The site on this thioredoxin-dependent peroxiredoxin from Agaricomycetes mixes nonpolar side chains, exposed backbone and charges of both signs across strands, helices and loops. A binder has to cover the greasy parts while replacing the hydrogen bonds that the polar parts would otherwise make with water. The candidate here is an 87-residue minibinder. None of these designs has been made or assayed, and every structure and binding effect is a prediction.

Target: MAPQHPLIDKPAPSFSIPDSNGELFRFPPEKEGKPVQKPIALFFYPESGTYGCTREACQFRDALVENDIYKRSDVLVVGVSSDPVEKQNAFVEKYKLSYPVLSDTDHAVHKAYQIGRGMLGLTDARITFVIDRNGIVK

Starting binder: DLYDEFKERLRRDPAVLRRFVAAARKSGGVLSESSLTPSLTVRGHRFRAAPALVDGVLFVEFVREEDLAAAAADEDGGFHSEIIPLQ

This is the structural model for those sequences.
């Protein structure tokens, strides 16, 4: 068995970094002053605008839309890369992404989530964290 | 498209869905290349998938085995994703 990620069964680290509009996004997100109690897919990807990252981001966008028929609970998606805010804005606008896409330019969030390098060591790893309604990485 | 067919089987076939739910109960919610395991075959093409079940929602990342080698080679090969609320 491969070793599991150290955050499994641990609280997801909180953070506050800019979204694609340059406004600070607080994670976990809050509604009416309380943390949102919904499952969250927090996905880290190497670079906005590349073919594979675009495909993955659009897959999440489409999954959220297709849930209208089957939706019994809301699911949140949040995307993170080290791209600057302007690049995230262009990415969100071009592909009409319906969820927050965040800019971790100093890698503080990548470090908190222990994001390693990709398969060839050239880019940040591609990892999705599925976080329960209580903020625990499962 | 083989990926669309994979999604439709996952969405529409109760036996497939039960299989993924059972697998998800045995795995964690950190989905990466290392969490992909052998999964469905669609028209003779083998797929790998990583399921997670959290708060009654099934998350599945998946990729055709042929495409996995290409994704590993250039690090820009993203996975396909599906989200299924179970109710």
């Amino acid at each position: 068995m491969a070793p599991q990620h150290p955050l499994i069964d641990k609280p997801a680290p909180s953070f506050s970094i800019p979204d694609s509009n340059g406004e600070l996004f607080r994670f976990p997100p809050e509604k009416e002053g309380k943390p949102v109690q919904k499952p969250i897919a927090l996905f880290f990807y190497p670079e906005s605008g590349t073919y594979g990252c675009t495909r993955e981001a659009c897959q999440f966008r489409d999954a959220l839309v297709e849930n209208d028929i089957y939706k019994r609970s809301d699911v949140l998606v949040v995307g993170v890369s080290s791209d600057p805010v302007e690049k995230q804005n262009a990415f969100v606008e071009k592909y009409k992404l319906s969820y927050p896409v965040l800019s971790d330019t100093d890698h503080a969030v990548h470090k908190a989530y222990q994001i390693g390098r990709g398969m060839l060591g050239l880019t940040d790893a591609r990892i999705t964290f599925v976080i329960d309604r209580n903020g625990i990485v499962k | 498209d083989l990926y669309d067919e994979f999604k439709e089987r996952l969405r529409r076939d109760p036996a497939v869905l039960r299989r993924f739910v059972a697998a998800a109960r045995k795995s964690g919610g950190v989905l990466s290349e290392s969490s992909l395991t052998p999964s469905l075959t669609v028209r003779g093409h083998r797929f790998r998938a990583a399921p997670a079940l959290v708060d009654g929602v099934l998350f599945v990342e998946f990729v055709r085995e042929e495409d996995l080698a290409a994704a590993a080679a250039d690090e820009d090969g993203g996975f396909h994703s599906e989200i299924i609320p179970l109710q």

Each round makes three changes to the incumbent, the best design so far, so no single change can be given the credit or blame. Changed residues always belong to the binder, and the residues they touch belong to the target.

Round 1 changes Gly28 to Pro, Glu61 to Gln and Ser81 to Pro. Gly28, in a loop, only grazes the target's Ile8 and Lys138. On the binder's strands, Glu61 hydrogen-bonds to Thr128 but sits near the like charge of Glu56, and Ser81 rests on Phe60. The variant is predicted to bind better and becomes the incumbent. Gln61 now hydrogen-bonds to both Glu56 and Thr128, Pro28 meets Ile8, and Pro81 covers Gln59 as well as Phe60. Trading a repulsion for a hydrogen bond probably helps, as may the added nonpolar contact.

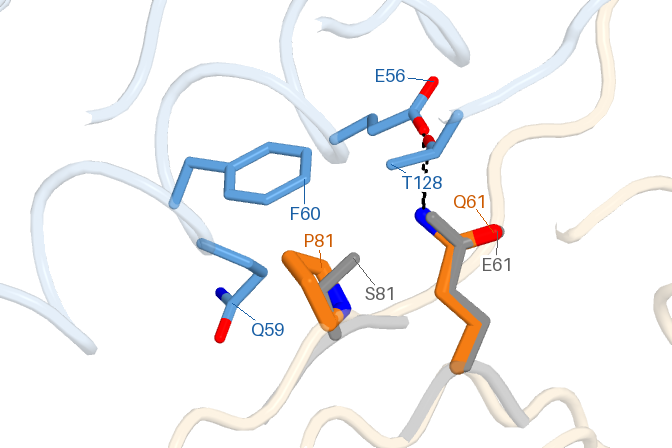
Ser81 to Pro and Glu61 to Gln, with old side chains in gray, new ones in orange and the target's Glu56, Gln59, Phe60 and Thr128 in blue. Here and below, any dashes link polar atoms that lie close in one sampled model; the text follows the consensus of the predictions, so the two can differ.

Round 2 changes Asp74 to Gly, Gly78 to Pro and His80 to Leu. In a binder loop, Asp74 brushes Leu120 and the Gly78 backbone hydrogen-bonds to Arg55, while His80, on the following strand, lies against Gln59. This design is predicted to bind much more tightly, and it takes over as incumbent. Pro78 sits against Tyr51 and Arg55, Leu80 spans Arg55 and Gln59, and Gly74 makes no lasting contact. The binder's Asp1 also gains a salt bridge to Arg55. Arginine and glutamine have hydrocarbon stems, and covering them with nonpolar groups is a plausible source of the gain.

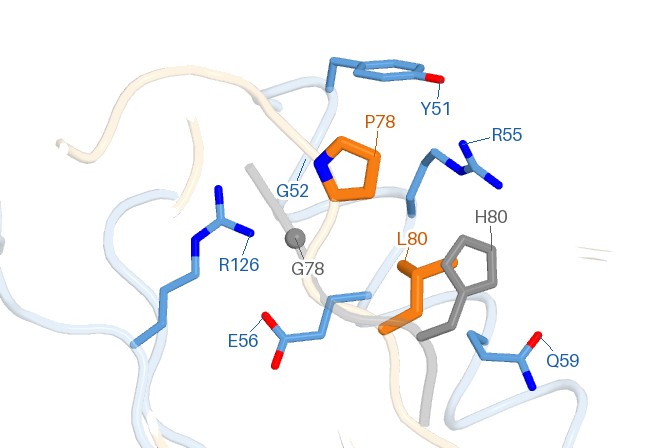
Gly78 to Pro and His80 to Leu beside the target's Tyr51, Gly52, Arg55, Glu56, Gln59 and Arg126.

Round 3 changes Lys7 to Pro, Pro28 to Thr and Leu80 to Phe. Lys7, in the first helix, lies along Gln59 and hydrogen-bonds to it; Pro28 touches Ile8, and Leu80 touches Arg55 and Gln59. The result is predicted to bind far worse, so the incumbent stays. Thr28 and Phe80 keep the old partners, but Pro7 has none, and the binder's Arg11 and Arg12 let go of Glu66 and Asn67. Proline lacks the amide hydrogen a helix needs and may disturb this whole stretch.

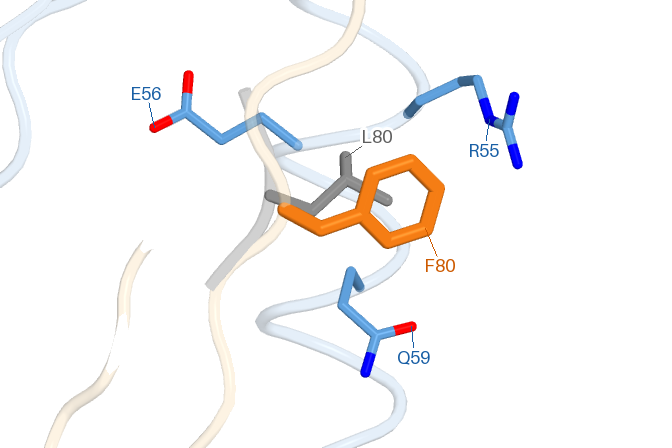
Leu80 to Phe with the target's Arg55, Glu56 and Gln59.

Round 4 works at the chain ends: Asp1 to Phe, Leu86 to Pro and Gln87 to Glu. Asp1 pairs with Arg55, Gln87 rests on Arg72, and Leu86 just reaches that same arginine. The variant is predicted to bind much more weakly and is dropped. It cannot be placed reliably on the target, so its contacts are unknown, though phenylalanine could not preserve a salt bridge.

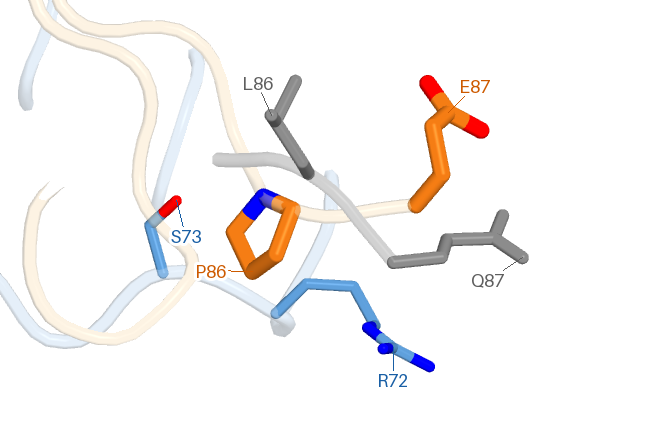
Leu86 to Pro and Gln87 to Glu near the target's Arg72 and Ser73.

Round 5 changes Asp55 to Tyr, Ala72 to Leu and Gly74 to Gln. The binder's Asp55 occupies a loop against Pro39, Asp132 and Arg133, bonding to both the backbone and the charged group of Arg133. Helical Ala72 touches Met119, and Gly74 is free. These changes are predicted to make binding far worse and are discarded. No trustworthy arrangement of the complex emerges. One possibility is that tyrosine, bulky and uncharged, cannot do the short carboxylate's job.

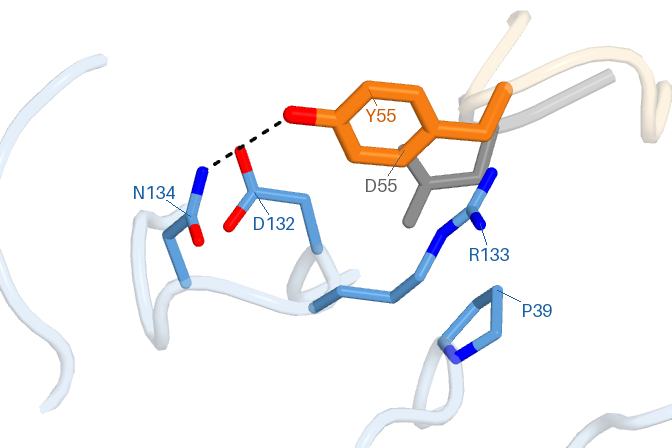
Asp55 to Tyr among the target's Pro39, Asp132, Arg133 and Asn134.

Round 6 changes Gln61 to Asn and returns Gly74 to Asp and Pro81 to Ser. Gln61 hydrogen-bonds to Thr128, and Gly74 has no partner. Pro81 nestles among Glu56, Gln59 and Phe60, with a backbone hydrogen bond to Gln59. The incumbent holds, as the variant is predicted to bind much more weakly. Asn61, one carbon shorter, apparently cannot reach Thr128, and Asp74 finds nothing. Ser81 keeps the backbone bond and Phe60 but loses the rest of the ring's packing.

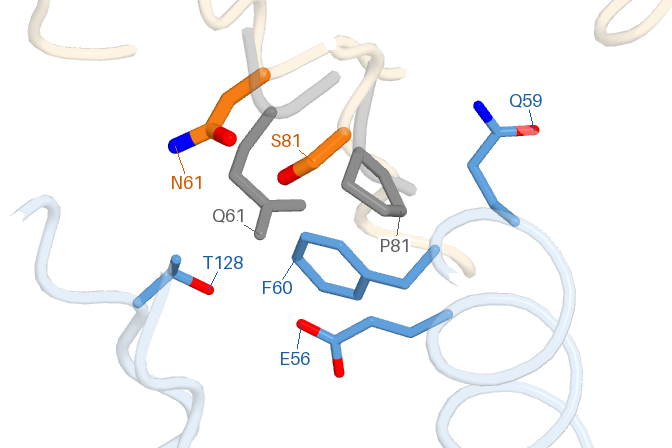
Pro81 to Ser and Gln61 to Asn with the target's Glu56, Gln59, Phe60 and Thr128.

Round 7 changes three loop residues: Gly29 to Ala, Asp76 to Ser and Phe79 to Tyr. Gly29 pairs its backbone with those of Val130 and Lys138. Asp76 lies against Thr50 and Tyr51 and accepts hydrogen bonds from the Tyr51 and Gly52 backbone, and Phe79 leans on Arg126. The design is predicted to bind far worse and is set aside. Ala29 loses the backbone pairing, while Ser76 and Tyr79 both hydrogen-bond to Arg126. Those bonds seem a poor exchange for the backbone pairing and a carboxylate well suited to the amides at the start of a target helix.

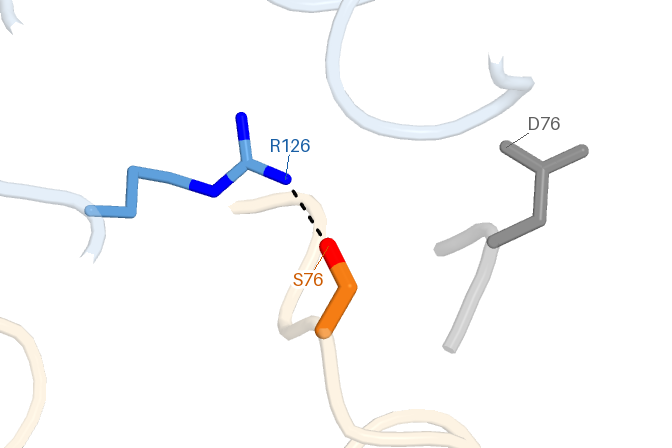
Asp76 to Ser near the target's Arg126, with the old binder overlaid on the new pose.

Round 8 changes Phe59 to Trp, Ala71 to Gln and Glu82 to Phe. The binder's Phe59 extends from a strand onto Ala41, Val75 and Val130. Helical Ala71 skims Arg126, and Glu82, on a strand, skims Gln59 and Ala63. Predicted to bind much more weakly, this variant is not kept. Trp59 exchanges Ala41 for Pro39, Gln71 still only skims Arg126, and Phe82 has no partner. The binder moves, and its Asp1 and Lys7 lose their contacts, suggesting that the larger ring does not fit the same seat.

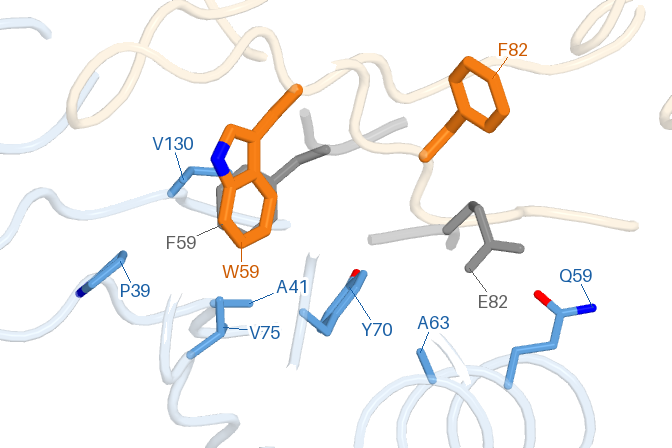
Phe59 to Trp and Glu82 to Phe with the target's Pro39, Ala41, Gln59, Ala63, Tyr70, Val75 and Val130.

Round 9 changes Arg11 to Lys, Gly29 to Ile and Phe79 to Glu. Arg11 reaches from the first helix to Glu66 and Asn67, Gly29 makes its backbone pairing, and Phe79 covers part of Arg126. The combination is predicted to bind far worse, leaving the incumbent in place. The modelled complex is too uncertain to read contacts from, although a branched side chain at position 29 could well obstruct the close approach of backbones.

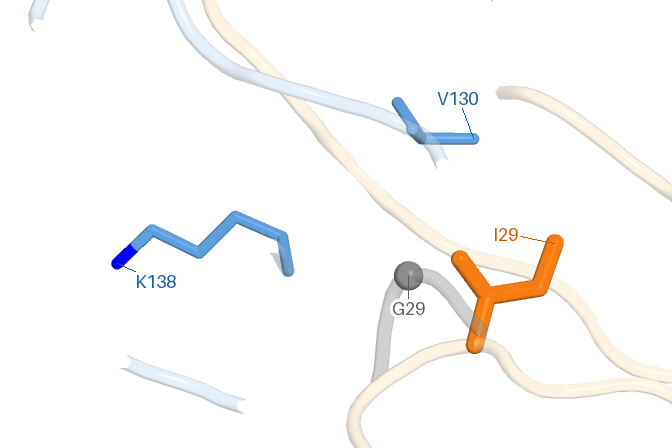
Gly29 to Ile beside the target's Val130 and Lys138.

Round 10 changes Asp1 to Asn, Pro28 to Phe and Asp76 to Pro. The old residues hold Arg55, Ile8 and the stretch from Thr50 to Gly52, respectively. This version is predicted to bind much more weakly and goes no further. The binder is displaced, Asn1 and Pro76 make no stable contacts, and Phe28 only grazes Ile8 and Lys138. Removing two carboxylates likely costs both a salt bridge and the hold on the target's backbone amides.

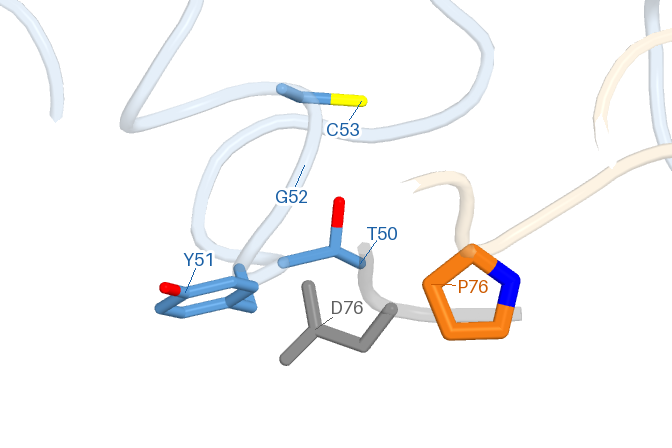
Asp76 to Pro next to the target's Thr50, Tyr51, Gly52 and Cys53.

Round 11 changes Arg12 to Lys, Gly29 to Ala and Ala72 to Tyr. Helical Arg12 forms a salt bridge with Glu66, Gly29 bonds to Val130 and Lys138, and Ala72 touches Met119. Again the variant is predicted to bind far worse and is rejected. None of the new residues keeps a steady contact, and the binder's Pro28 leaves Ile8. Even a methyl group at position 29 may be too much for this loop to lie against the target.

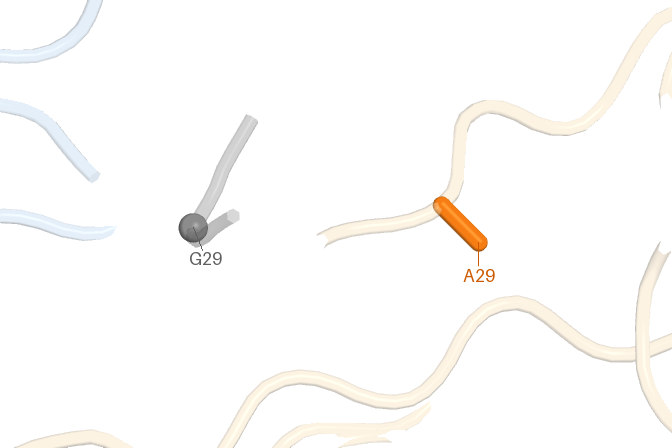
Gly29 to Ala, with the old binder overlaid on the new pose and no target residue near enough to draw.

Round 12 changes Glu33 to Lys, Pro81 to Ala and Gln87 to His. Glu33, in a loop, brushes Arg126; Pro81 fits against Glu56, Gln59 and Phe60; and Gln87 lies on Arg72. The incumbent remains, because this design is predicted to bind much more weakly. Lys33 makes no contact and His87 little. Like serine, Ala81 retains only Phe60 and the backbone bond to Gln59, which points to a role for the proline ring itself.

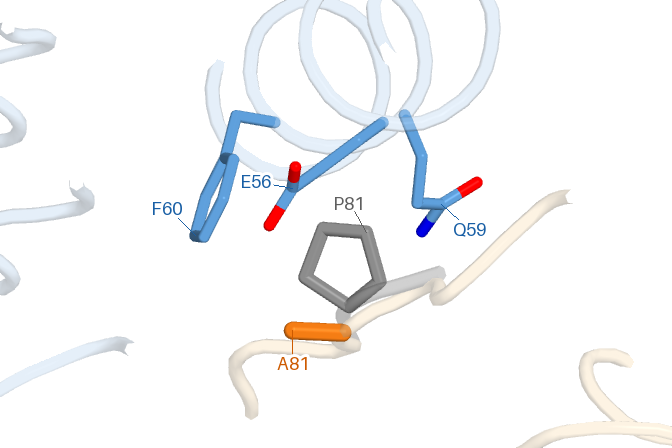
Pro81 to Ala with the target's Glu56, Gln59 and Phe60.

Round 13 changes Gln61 to Gly, Ala72 to Lys and Pro78 to Asn. Gln61 bonds to Thr128, Ala72 meets Met119, and Pro78 rests against Tyr51 and Arg55. The trio is predicted to bind far worse and is not carried forward. Gly61 and Lys72 have no steady partners, and Asn78 turns to the Gly52 backbone and Arg126. Lost cover over Arg55 may contribute, as may a strand loosened by glycine.

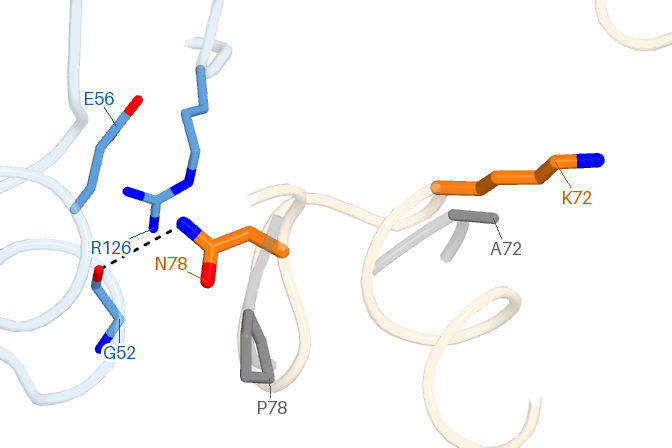
Pro78 to Asn and Ala72 to Lys near the target's Gly52, Glu56 and Arg126, with the old binder overlaid on the new pose.

Round 14 changes Gly29 to Asn, Ala71 to Tyr and Phe79 to His. Gly29 supplies the backbone pairing, while Ala71 lightly touches Arg126 and Phe79 lies against it. This design, too, is predicted to bind much more weakly and is discarded. His79 stays on Arg126, but Asn29 and Tyr71 hold nothing and the binder shifts. Its Pro28 and Val30 lose Ile8 and His5, consistent with a side chain at position 29 lifting the loop away.

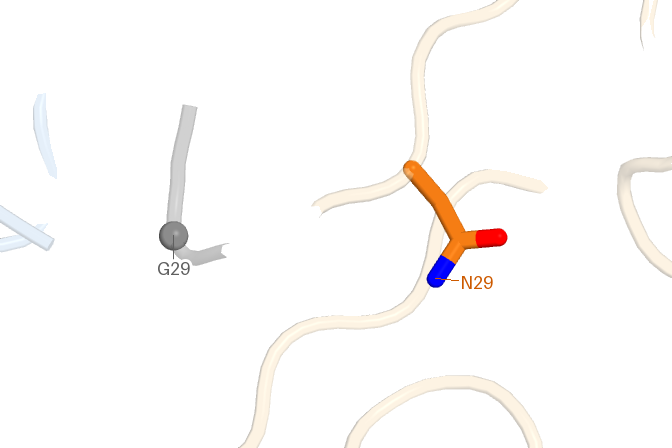
Gly29 to Asn, with the old binder overlaid on the new pose and no target residue within drawing range.

Round 15 changes Val30 to Ser, Ala72 to Leu and Pro81 to Ile. Val30 sits in a loop against His5, Ile8 and Phe129, Ala72 touches Met119, and Pro81 fills its place by Glu56, Gln59 and Phe60. The variant is predicted to bind far worse, and the incumbent stands. Ser30 and Leu72 make no lasting contacts, Ile81 lies against Phe60 and Thr128, and the repositioned binder loses the bond from its Gly29 to Val130. Serine is probably too small and polar for valine's greasy patch.

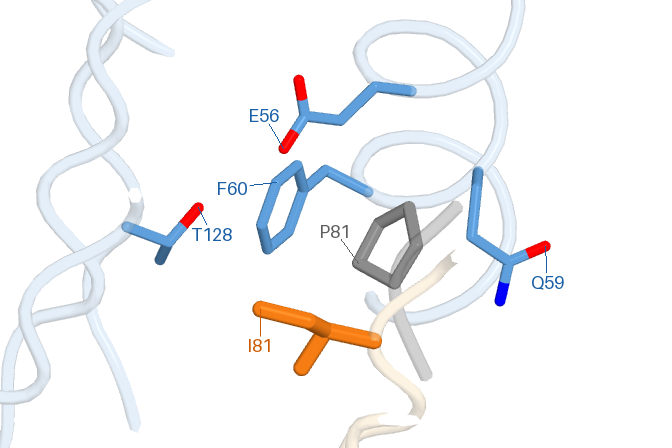
Pro81 to Ile with the target's Glu56, Gln59, Phe60 and Thr128.

Round 16 changes Lys7 to Gln, Phe79 to Glu and Pro81 to Trp. Lys7 engages Gln59, Phe79 engages Arg126, and Pro81 touches Glu56, Gln59 and Phe60. The result is predicted to bind much more weakly and is dropped. Gln7 still hydrogen-bonds to Gln59, but Glu79 ends up near the negative Glu56. Trp81 reaches Phe60, Thr128 and Val130 as the binder shifts and its Gly29 separates from Val130. Charge repulsion and a wedging indole ring are both plausible causes.

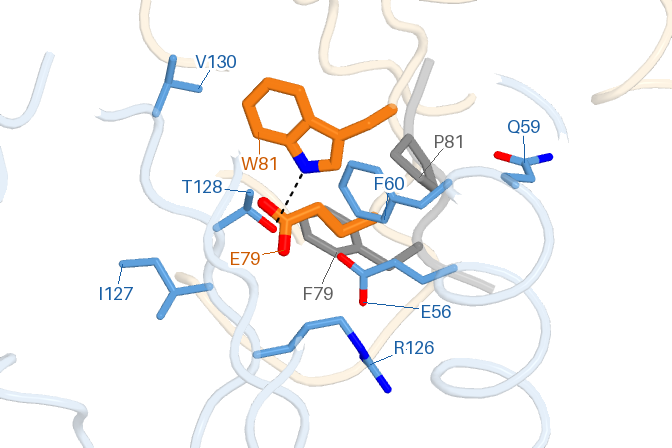
Pro81 to Trp and Phe79 to Glu with the target's Glu56, Gln59, Phe60, Arg126, Ile127, Thr128 and Val130.

Round 17 changes Asp55 to Ile, Asp76 to Thr and Ile83 to Pro. The aspartates bond to Arg133 and to the Tyr51 and Gly52 backbone, respectively. Ile83, on a strand, covers Phe60, Ala63 and Val75, and its backbone hydrogen-bonds to Asn67. This set is predicted to bind far worse and is rejected. The model gives no dependable placement, perhaps because three separate anchors are altered at once.

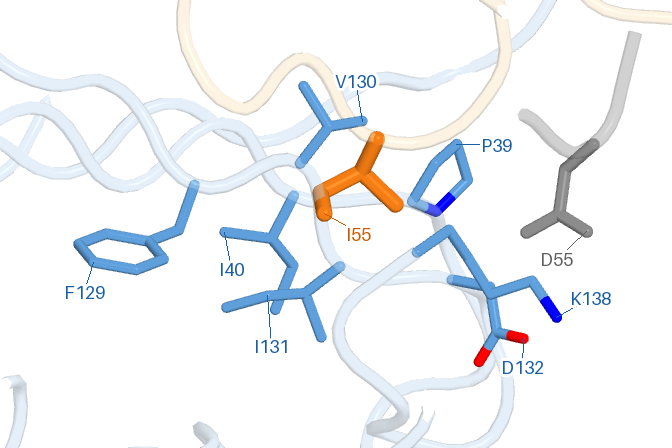
Asp55 to Ile, with the variant overlaid on the earlier pose, near the target's Pro39, Ile40, Phe129 through Asp132 and Lys138.

Round 18 changes Arg12 to Lys, Gly29 to Pro and Pro81 to Leu. Arg12 pairs with Glu66, Gly29 with the Val130 and Lys138 backbone, and Pro81 contacts Glu56, Gln59 and Phe60. The design is predicted to bind much more weakly, so nothing is kept. In a shifted complex, Lys12 has no partner and Leu81 retains only Phe60. Pro29 touches Lys138 but has no amide hydrogen to donate. As with the other replacements, added bulk at position 29 seems incompatible with the pairing.

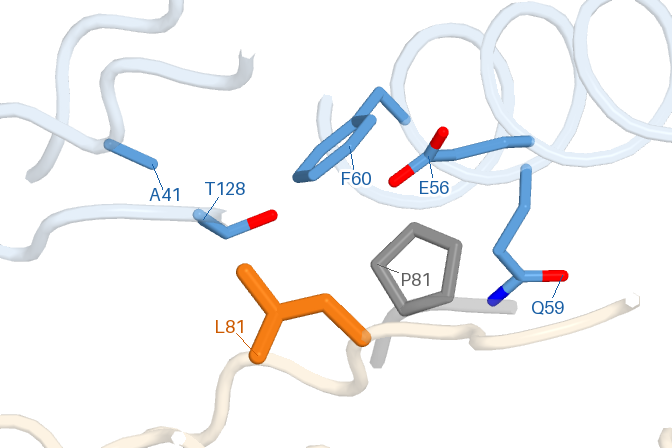
Pro81 to Leu with the target's Ala41, Glu56, Gln59, Phe60 and Thr128.

Round 19 changes Glu8 to Arg, Glu33 to Pro and Val63 to Met. Neither Glu8, in the first helix, nor Val63, on a strand, has a steady target contact, and Glu33 only brushes Arg126. The variant is predicted to bind better and replaces the incumbent. Pro33 settles against Arg126, while Arg8 and Met63 remain without partners. The binder's Gln61 regains its bond to Glu56, although its Arg12 and Ala72 lose Glu66 and Met119. Proline may help by stiffening the loop and covering the arginine, but the contacts do not reveal what the other two changes do.

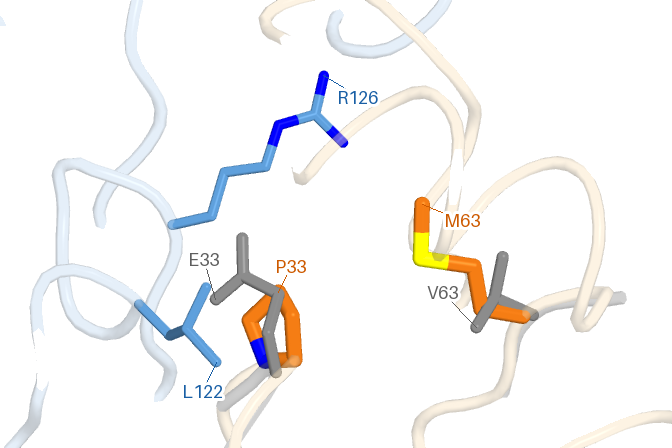
Glu33 to Pro and Val63 to Met with the target's Leu122 and Arg126.

The best design overall is that of round 19, which also carries the changes from rounds 1 and 2. It is predicted to bind much more tightly than the starting binder, with a confidently modelled interface.

Final binder: DLYDEFKRRLRRDPAVLRRFVAAARKSPGVLSPSSLTPSLTVRGHRFRAAPALVDGVLFVQFMREEDLAAAAAGEDGPFLPEIIPLQ

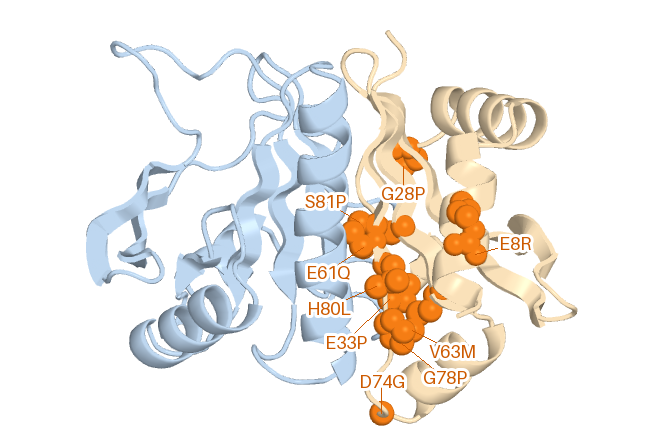
The whole final complex, with the target in pale blue, the binder in pale orange and side chains that differ from the start as orange spheres.

The predictions favor a binder that pairs its backbone with the target's Thr128, Val130 and Lys138, using Leu31 and a glycine at position 29. They favor nonpolar side chains of matched size: Val30 against the target's Ile8 and Phe129, Phe59 against Ala41, Val75 and Val130, and Ile83 against Phe60 and Ala63. Pro78, Leu80 and Pro81 together cover the target helix around Arg55 and Gln59, while Pro33 and Phe79 lie against its Arg126.

Among the binder's polar positions, the predictions favor aspartates at 1, 55 and 76, facing the target's Arg55, Arg133 and the Tyr51 and Gly52 backbone. A neutral, full-length glutamine suits position 61, and Lys7 and Arg11 reach the target's Gln59, Glu66 and Asn67. With the caution that every change came in company, the predictions argue against any side chain at binder position 29, replacing Pro81, enlarging Phe59, putting proline in the first helix, or bringing negative charge near the target's Glu56.